# Side-chain swaps in a nanobody against a HAD superfamily hydrolase

The target is a HAD superfamily hydrolase from Ligilactobacillus: MNNLKLMLFDMDGVVFDSETLYFNANRNVAKKLNMSGFNLDYYQQFIGGGDGMMVEQMTQDYGSRDLIEEFMELSRQEVYSLVEMGQLAVKPGVRELVTALREHEIPAIIASSNNLSEVNFFMEHTQTTKLFDDIVTADDVEKTKPAPDIFLKAWQKGGQPNKEHTLILEDSLNGVKAANNAQIPVVMIPDYIQPNDYVKRHTVQVLENMYVLKKFLQI

The starting binder is a nanobody, numbered sequentially along its chain: QVQLQESGGGLVQAGGSLRLSCAASGRISSFATMGWYRQAPGKEREFVATIFVDIVSRYADSVKGRFTISRDNAKNTVYLQMNSLKPEDTAVYYCAARRPSESAGGVGPSDMDYWGQGTQVTVSS

In silico complex, binder last:
């Protein structure tokens, strides 16, 4: 028996391999600006921390706020260039899972912290525009994760089924907290950030990948 | 630590019904996989039913259509409604839970982390 009525997807690290894309963009720009020492080990300290923390720490490490502000601007431009060149990947199992959800008449909705134009751009260049039933973006809400607003909005767009028959997919601590604040069950599928004890206690399951989740759901 | 307490067992005639309850308590509160297992005398403990959140239920072939697993997350309680009981259903029934960690999705006894004390179900002919 399967009572799943709605699935809500975080976008970065869940639908798309966004962190690999962001690192590649940053590395390319760091190379152009002659910023030695920018590698994956250095980049990983910034994952989940937001742009403000990254700017502050990099300003300290490289000695110039003007340099780091230029780095951030050029990196944003480089992200778009790399996506146009086909370097954004859909995470393994996402297409299979969402196709199975559709076959069972279960809506799949993206809840993304990115703005609508960026979400549309990523989806056009990965051929996922028609894969999901609806999209909620940062433009649709006033408060960001860990506030529940993005997930509650997506739940409303999904027809407000029983929250216990709705499932959120996340890869981040703030995303898990947002799901908990929405009172909707959340499964973590880790990307770069591994689950800590808090996440393990506040998710219904941590699963290795989308294929394991698909098996769990019997779809 | 999770503590599981079963209730609702007893003696019933073949064709009858029973409802088992399992109350969960402790620091892991609600949304993991929970299930029911049973052990008849001289046999190994076997899978009966599991429920993932309140979304997906699984059943052993021998009980499909007769048994229903459900849960009440507000009470941290999982239930097993047993209808059309047969003498071969006679066993000690155990509630079990799996902690929310990485899993291959198995439902065997070795895949469960926490166990209750068990409740006896006896079905007479």
């Amino acid at each position: 028996m399967n009572n799943l009525k709605l699935m809500l997807f975080d976008m970065d690290g869940v639908v798309f391999d966004s962190e690999t894309l962001y690192f590649n963009a940053n590395r390319n720009v760091a190379k152009k600006l002659n910023m030695s020492g920018f590698n994956l080990d250095y980049y990983q300290q910034f994952i989940g921390g937001g742009d403000g923390m990254m700017v502050e720490q990099m300003t300290q490490d490289y000695g110039s706020r003007d340099l780091i502000e230029e780095f951030m601007e050029l990196s944003r431009q480089e992200v778009y260039s790399l996506v146009e060149m086909g370097q954004l990947a859909v995470k393994p199992g996402v297409r299979e899972l969402v196709t199975a959800l559709r076959e069972h008449e279960i809506p799949a909705i993206i809840a993304s912290s990115n703005n609508l134009s960026e979400v549309n751009f990523f989806m056009e260049h990965t051929q996922t525009t028609k894969l999901f039933d609806d999209i909620v973006t940062a433009d649709d809400v006033e408060k960001t994760k860990p506030a529940p607003d993005i997930f509650l909005k997506a739940w409303q767009k999904g027809g407000q089924p029983n929250k216990e028959h709705t499932l959120i997919l996340e890869d981040s601590l703030n995303g898990v907290k947002a799901a908990n604040n929405a009172q909707i069950p959340v499964v973590m599928i880790p990307d770069y950030i591994q689950p800590n004890d808090y996440v393990k206690r506040h998710t219904v399951q941590v699963l290795e990948n989308m294929y394991v989740l698909k098996k769990f759901l019997q779809i | 630590q999770v503590q599981l307490q079963e209730s609702g067992g007893g003696l019933v005639q073949a064709g009858g019904s029973l409802r088992l309850s399992c109350a969960a308590s402790g620091r892991i509160s609600s949304f993991a996989t929970m299930g029911w297992y049973r052990q008849a005398p001289g046999k190994e403990r076997e899978f009966v039913a599991t429920i993932f959140v309140d979304i997906v239920s699984r059943y052993a072939d021998s009980v499909k259509g007769r048994f229903t697993i459900s849960r009440d997350n507000a009470k941290n309680t999982v239930y097993l409604q047993m209808n059309s009981l047969k003498p071969e259903d006679t066993a000690v029934y155990y509630c079990a839970a799996r902690r929310p960690s990485e899993s291959a999705g198995g439902v065997g006894p070795s895949d469960m982390d926490y166990w209750g004390q068990g409740t006896q179900v006896t079905v007479s002919s």

Nothing here rests on binding measurements, as every structure and every effect is predicted.

Mutant 1. What happens when the binder takes Phe31Asn in CDR1 and Asp54Ser in CDR2? Prediction: the pair is strongly disfavored by the calculation. In the starting design, Phe31 has no consistent partner, while Asp54 hydrogen-bonds to the target's His165 and, through its backbone, to Asn3, close to the similarly charged Glu164. The mutant cannot be placed reliably on the target, and neither swap can be blamed alone. The start remains the running best.

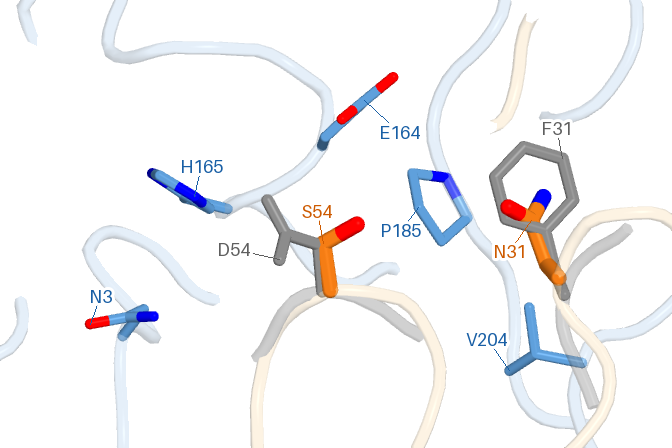
Asp54Ser and Phe31Asn, with old side chains in gray, new ones in orange, and target residues Asn3, Glu164, His165, Pro185 and Val204 in blue. In every panel, a dashed line is a polar contact in that particular model; only those that persist from model to model count as bonds in the text.

Mutant 2. How do Phe52Leu and Val53Gly, neighbors in CDR2, fare together? Prediction: they are predicted to be very harmful. Phe52 rests against the target's Val204, Gln205 and Phe216, and Val53 against its Pro185 and Val204. With both shortened, no convincing bound arrangement emerges. Removing nonpolar bulk from this largely greasy patch is a plausible cause.

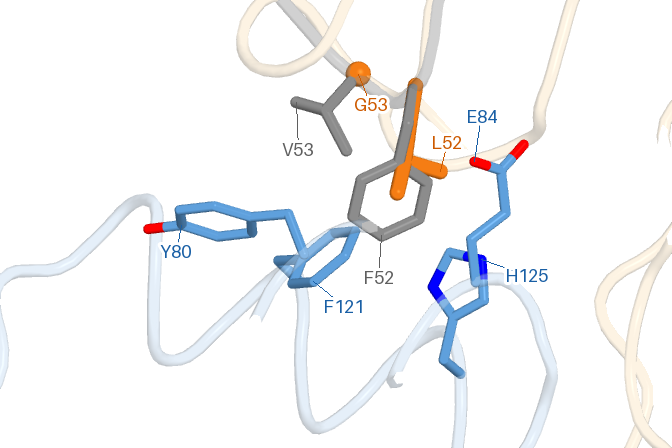
Phe52Leu and Val53Gly, with the old binder overlaid on the new pose, near target residues Tyr80, Glu84, Phe121 and His125.

Mutant 3. What about Ser57Thr in CDR2 with Gly105Ala in CDR3? Prediction: the predicted effect is negative. Thr57 keeps serine's backbone-to-backbone hydrogen bond with the target's Met1 but no longer packs against that residue. Binder position 105 only grazes the target's Phe216 either way. The lost packing may matter, although the two swaps are not separated.

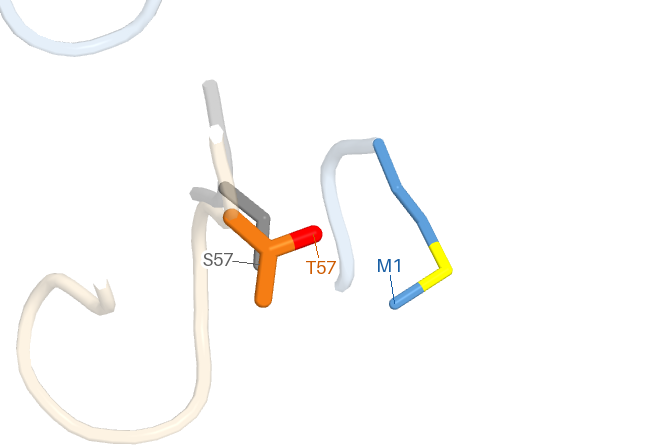
Ser57Thr beside the target's Met1.

Mutant 4. What does Phe31Asn do by itself? Prediction: predicted affinity decreases. Unlike phenylalanine, Asn31 settles against the target's Val204, and the binder's Ser103 gains a backbone hydrogen bond with target Val206. These added contacts do not explain the decline. It is smaller than in mutant 1, which suggests that Asp54Ser added to the damage in that pairing.

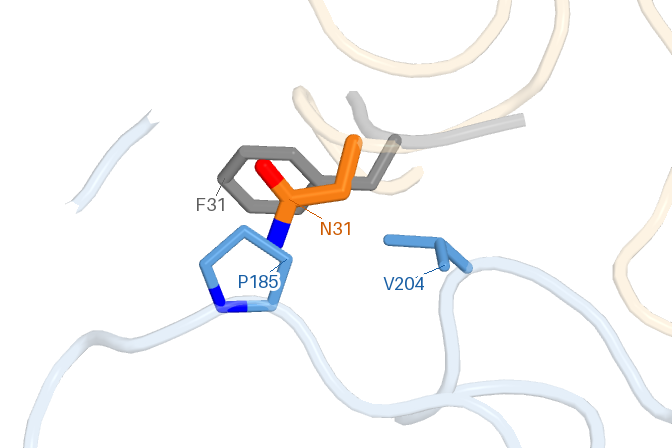
Phe31Asn with target residues Pro185 and Val204.

Mutant 5. Where do Val56Gln in CDR2 and Pro100Lys in CDR3 take the design? Prediction: the calculation heavily disfavors them. Val56 lies against the target's Leu217 and Gln218, and Pro100 against its Val204. Both swaps put a longer, polar side chain in place of a compact nonpolar one, and the resulting complex is too uncertain to interpret. Either could be responsible.

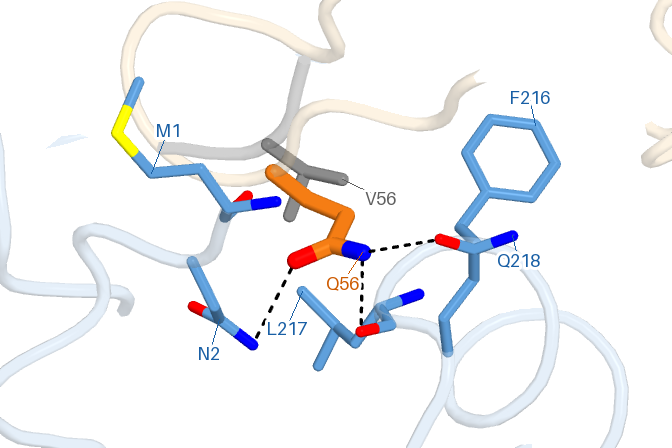
Val56Gln with target residues Met1, Asn2, Phe216, Leu217 and Gln218.

Mutant 6. What comes of Phe52Trp in CDR2? Prediction: the swap is predicted to be helpful. Tryptophan keeps phenylalanine's contacts with the target's Val204, Gln205 and Phe216 and also reaches Leu167 and Val187, both on target strands. It adds a hydrogen bond to the backbone of Val204, which a phenylalanine side chain cannot make. Elsewhere, the backbone of binder Ser103 gains a bond to target Gln205. The larger ring probably fills the hydrophobic patch more completely, and this mutant becomes the running best.

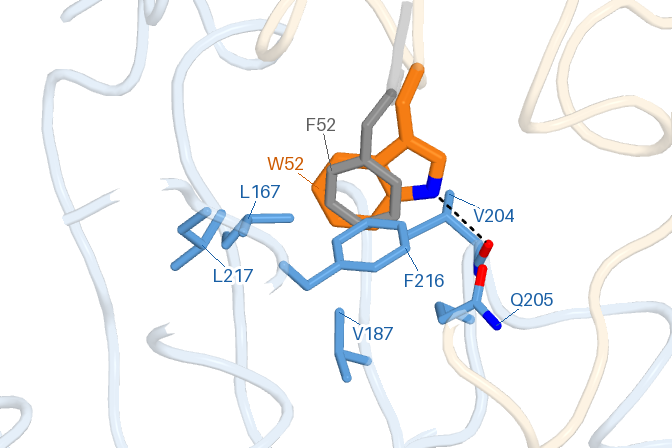
Phe52Trp among target residues Leu167, Val187, Val204, Gln205, Phe216 and Leu217.

Mutant 7. How does the design respond to Asp54Glu in CDR2? Prediction: the swap is predicted to be harmless, with no real gain. The longer side chain gives up Asp54's hydrogen bonds to the target's Asn3 and His165 and leans on its Glu164, another negative charge. The binder's framework residue Asn73 loses its own contact with Glu164. Since so little follows, those hydrogen bonds seem dispensable. The running best keeps Asp54.

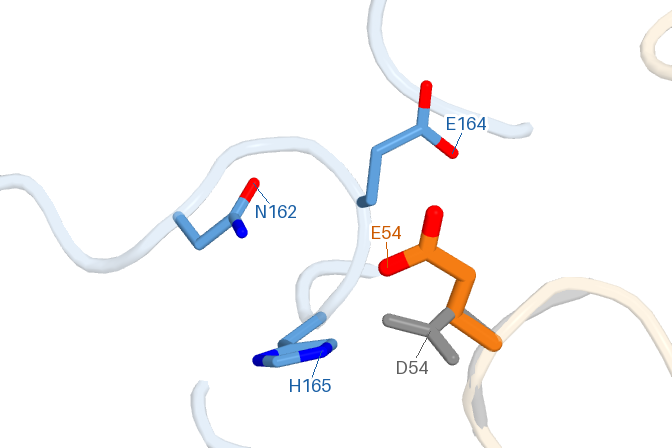
Asp54Glu with target residues Asn162, Glu164 and His165.

Mutant 8. What if Val53Ala in CDR2 is paired with Pro100Lys in CDR3? Prediction: predicted affinity increases. Ala53 still touches the target's Val204 but lets go of its Pro185. Where Pro100 only packed against Val204, Lys100 lies along target Gln205 and hydrogen-bonds to the target backbone at Lys200, Thr203 and Val204. Lysine's flexible, positively charged tip suits exposed carbonyl oxygens near the end of a helix. That is an appealing explanation, but neither swap is isolated, and both join the running best. Because Pro100Lys is accommodated here, Val56Gln becomes the likelier culprit in mutant 5.

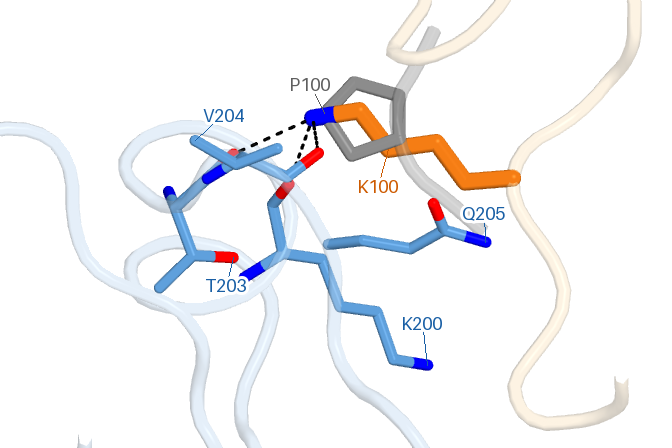
Pro100Lys with target residues Lys200, Thr203, Val204 and Gln205.

Mutant 9. What is the effect of Val56Thr in CDR2 plus Ser101Tyr in CDR3? Prediction: the predicted effect is strongly negative. Thr56 retains valine's contacts with the target's Leu217 and Gln218, also touches its Asn2, and hydrogen-bonds to the backbone of its Phe216. Tyr101 rests on target Lys200, but the bond from Ser101's backbone to target Gln205 is gone. The binder's Lys100 also loses its bond to target Val204, and binder Glu102 its packing against target Glu208. The bulky ring may unsettle CDR3, or a hydroxyl may be costly at position 56.

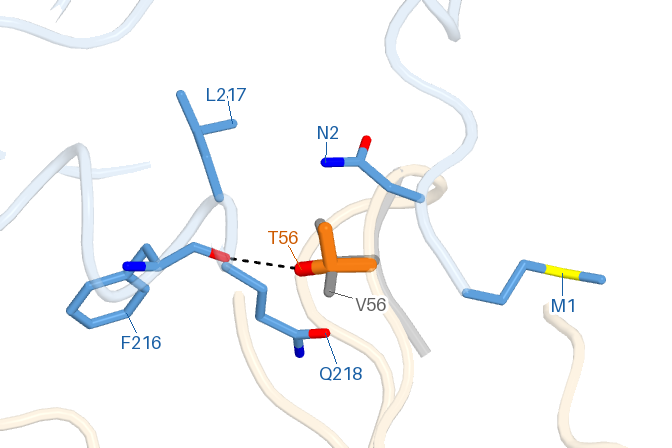
Val56Thr with target residues Met1, Asn2, Phe216, Leu217 and Gln218.

Mutant 10. How do Trp52Leu in CDR2 and Glu102Arg in CDR3 compare with the running best? Prediction: predicted affinity decreases sharply. Trp52 by now covers the target's Leu167, Val187, Val204, Phe216 and Leu217 and hydrogen-bonds to its Gln205. Glu102 runs along target Val206, Leu207 and Glu208, pairing backbones with the last. The mutant has no trustworthy placement, perhaps because two anchoring points change at once.

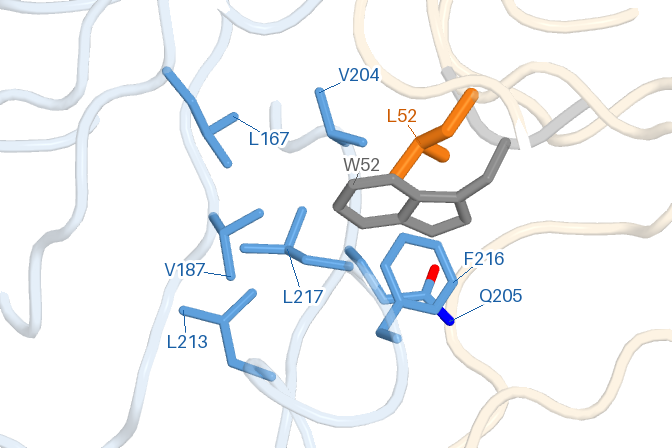
Trp52Leu among target residues Leu167, Val187, Val204, Gln205, Leu213, Phe216 and Leu217.

Mutant 11. What does Val56Pro do in CDR2? Prediction: it is predicted to be highly harmful. Valine sits against the target's Leu217 and Gln218, whereas the proline version finds no dependable way to dock. Proline restricts the backbone, so it may distort the stretch where the binder's Ile55 and Ser57 make backbone hydrogen bonds with the target's Asn3 and Met1.

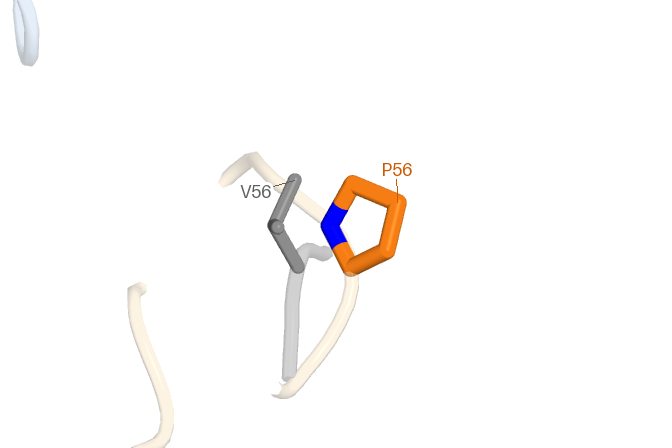
Val56Pro, with the old binder overlaid on the new pose and no target residue near enough to draw.

Mutant 12. And Trp52Leu on its own? Prediction: it is strongly disfavored by the calculation. Leucine still meets the target's Val204 and Phe216 but loses its Leu167, Val187 and Leu217, along with the hydrogen bond to Gln205. Nearby, the binder's Phe31 gains contact with Val204, while its Ala32 comes away from Val204 and Gln205. Being hydrophobic is apparently not enough at position 52, where the breadth of the ring seems to count.

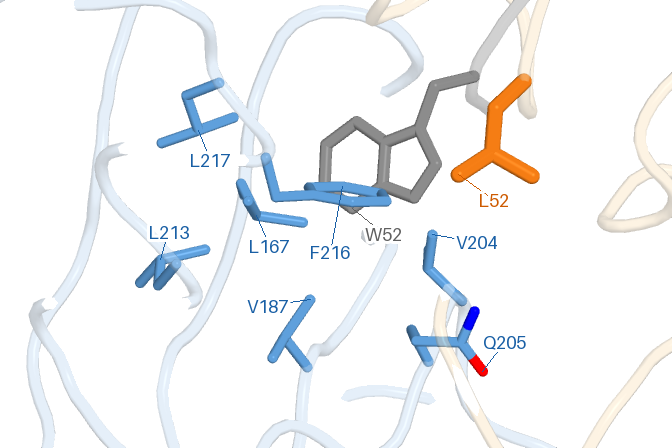
Trp52Leu with the target's Leu167, Val187, Val204, Gln205, Leu213, Phe216 and Leu217.

Mutant 13. How does Val56Asn in CDR2 turn out? Prediction: the predicted effect is large and negative. Valine's fit against the target's Leu217 and Gln218 gives way to a complex that cannot be modelled with confidence. Glutamine, threonine, proline and asparagine have now all appeared here in strongly disfavored mutants, the last two as single swaps. The position seems to need a compact nonpolar side chain on an ordinary backbone.

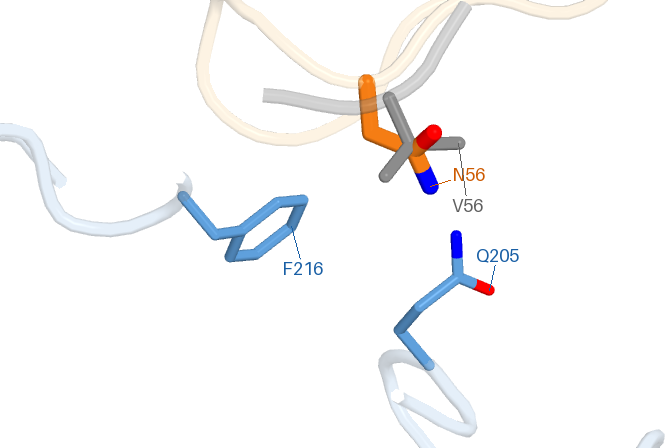
Val56Asn, with the old binder overlaid on the new pose, near target residues Gln205 and Phe216.

Mutant 14. What follows from Asp54Ser in CDR2 with Ser101Lys in CDR3? Prediction: the pair is favored by the calculation. In the running best, Asp54 sits near the target's negative Glu164 without its earlier hydrogen bonds. Neutral Ser54 only brushes that residue and the target's Asn3 and His165. Lys101 preserves the backbone bond to target Gln205, though binder Lys100 loses its bond to target Val204. Relief of charge repulsion may contribute, but neither swap is tested alone, and Asp54Ser was also in the strongly disfavored mutant 1, so any benefit appears to depend on context. Both swaps enter the running best.

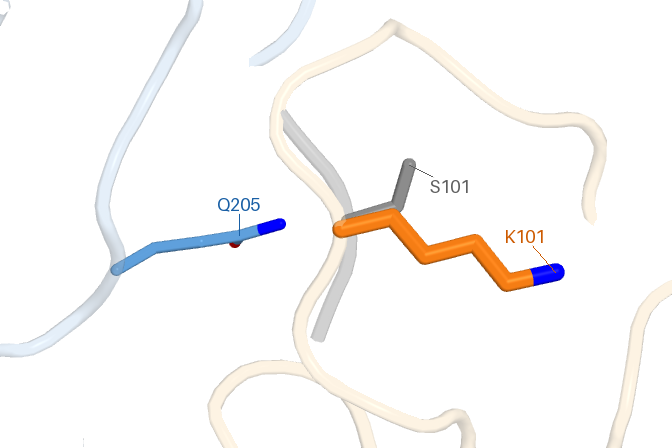
Ser101Lys beside the target's Gln205.

Mutant 15. What does Trp52Leu do in this updated background? Prediction: predicted affinity decreases steeply. Of tryptophan's target partners, leucine keeps only Phe216, and the binder shifts position. Its Phe31 moves onto the target's Pro185, His202 and Thr203, while binder Ala32 leaves target Val204 and Gln205, and binder Val56 leaves target Gln218. Tryptophan appears to hold the whole nanobody in register, and it stays.

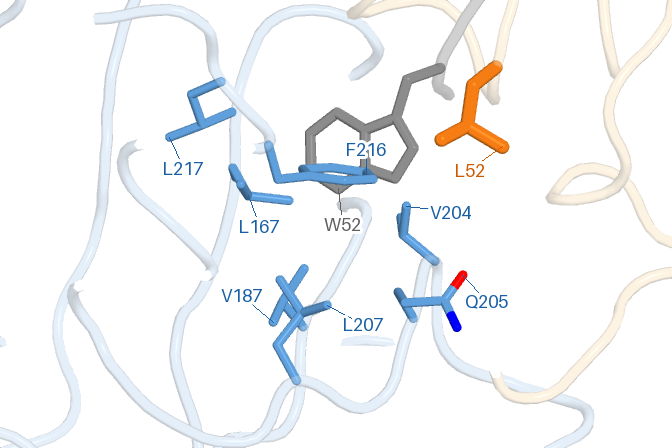
Trp52Leu among target residues Leu167, Val187, Val204, Gln205, Leu207, Phe216 and Leu217.

Mutant 16. What happens with Ile55Phe in CDR2? Prediction: the swap is predicted to be very harmful. Ile55 tucks against the target's Leu4 and Leu167 and shares a backbone hydrogen bond with its Asn3. With phenylalanine, no reliable binding geometry is found. The rigid ring may be too large for a space that suits isoleucine.

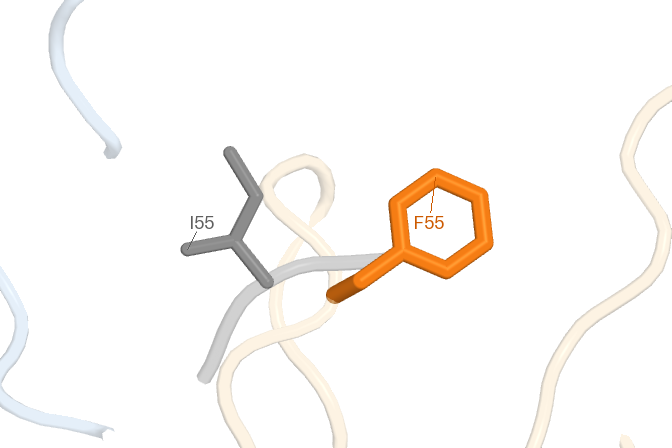
Ile55Phe, with the old binder overlaid on the new pose and no target residue within drawing range.

The best design overall is mutant 14, which carries Phe52Trp, Val53Ala, Asp54Ser, Pro100Lys and Ser101Lys. The calculation strongly favors it over the start and models its interface with confidence.

Its sequence is: QVQLQESGGGLVQAGGSLRLSCAASGRISSFATMGWYRQAPGKEREFVATIWASIVSRYADSVKGRFTISRDNAKNTVYLQMNSLKPEDTAVYYCAARRKKESAGGVGPSDMDYWGQGTQVTVSS

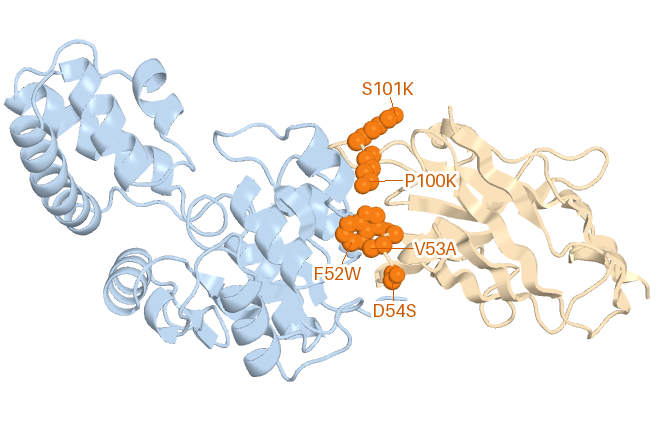
The whole final complex, with the target in pale blue, the binder in pale orange and side chains that differ from the start as orange spheres.

So what does this target want from a binder? The predictions favor a closely fitted hydrophobic core in CDR2. Tryptophan at binder position 52 spans the target's Leu167, Val187, Val204, Phe216 and Leu217, and it is the only swap favored in isolation. Beside it, isoleucine at 55 suits the target's Leu4 and Leu167, valine at 56 suits its Leu217 and Gln218, and alanine is enough at 53. The backbones of binder residues 55 and 57 pair with the target's N-terminus.

In CDR3, the predictions favor hydrogen bonds involving backbone atoms. The binder's Lys100 reaches the target backbone at Lys200 and Thr203, the backbone of its Lys101 bonds to target Gln205, and its Glu102 pairs backbones with target Glu208. Both lysines are supported only as parts of double swaps, as is the small, neutral Ser54 facing the target's Glu164.

The calculations argue against leucine at binder position 52, phenylalanine at 55, proline or polar side chains at 56, and asparagine at 31. Glycine at 53, tyrosine at 101 and arginine at 102 also deserve caution, though each appears only alongside another suspect swap.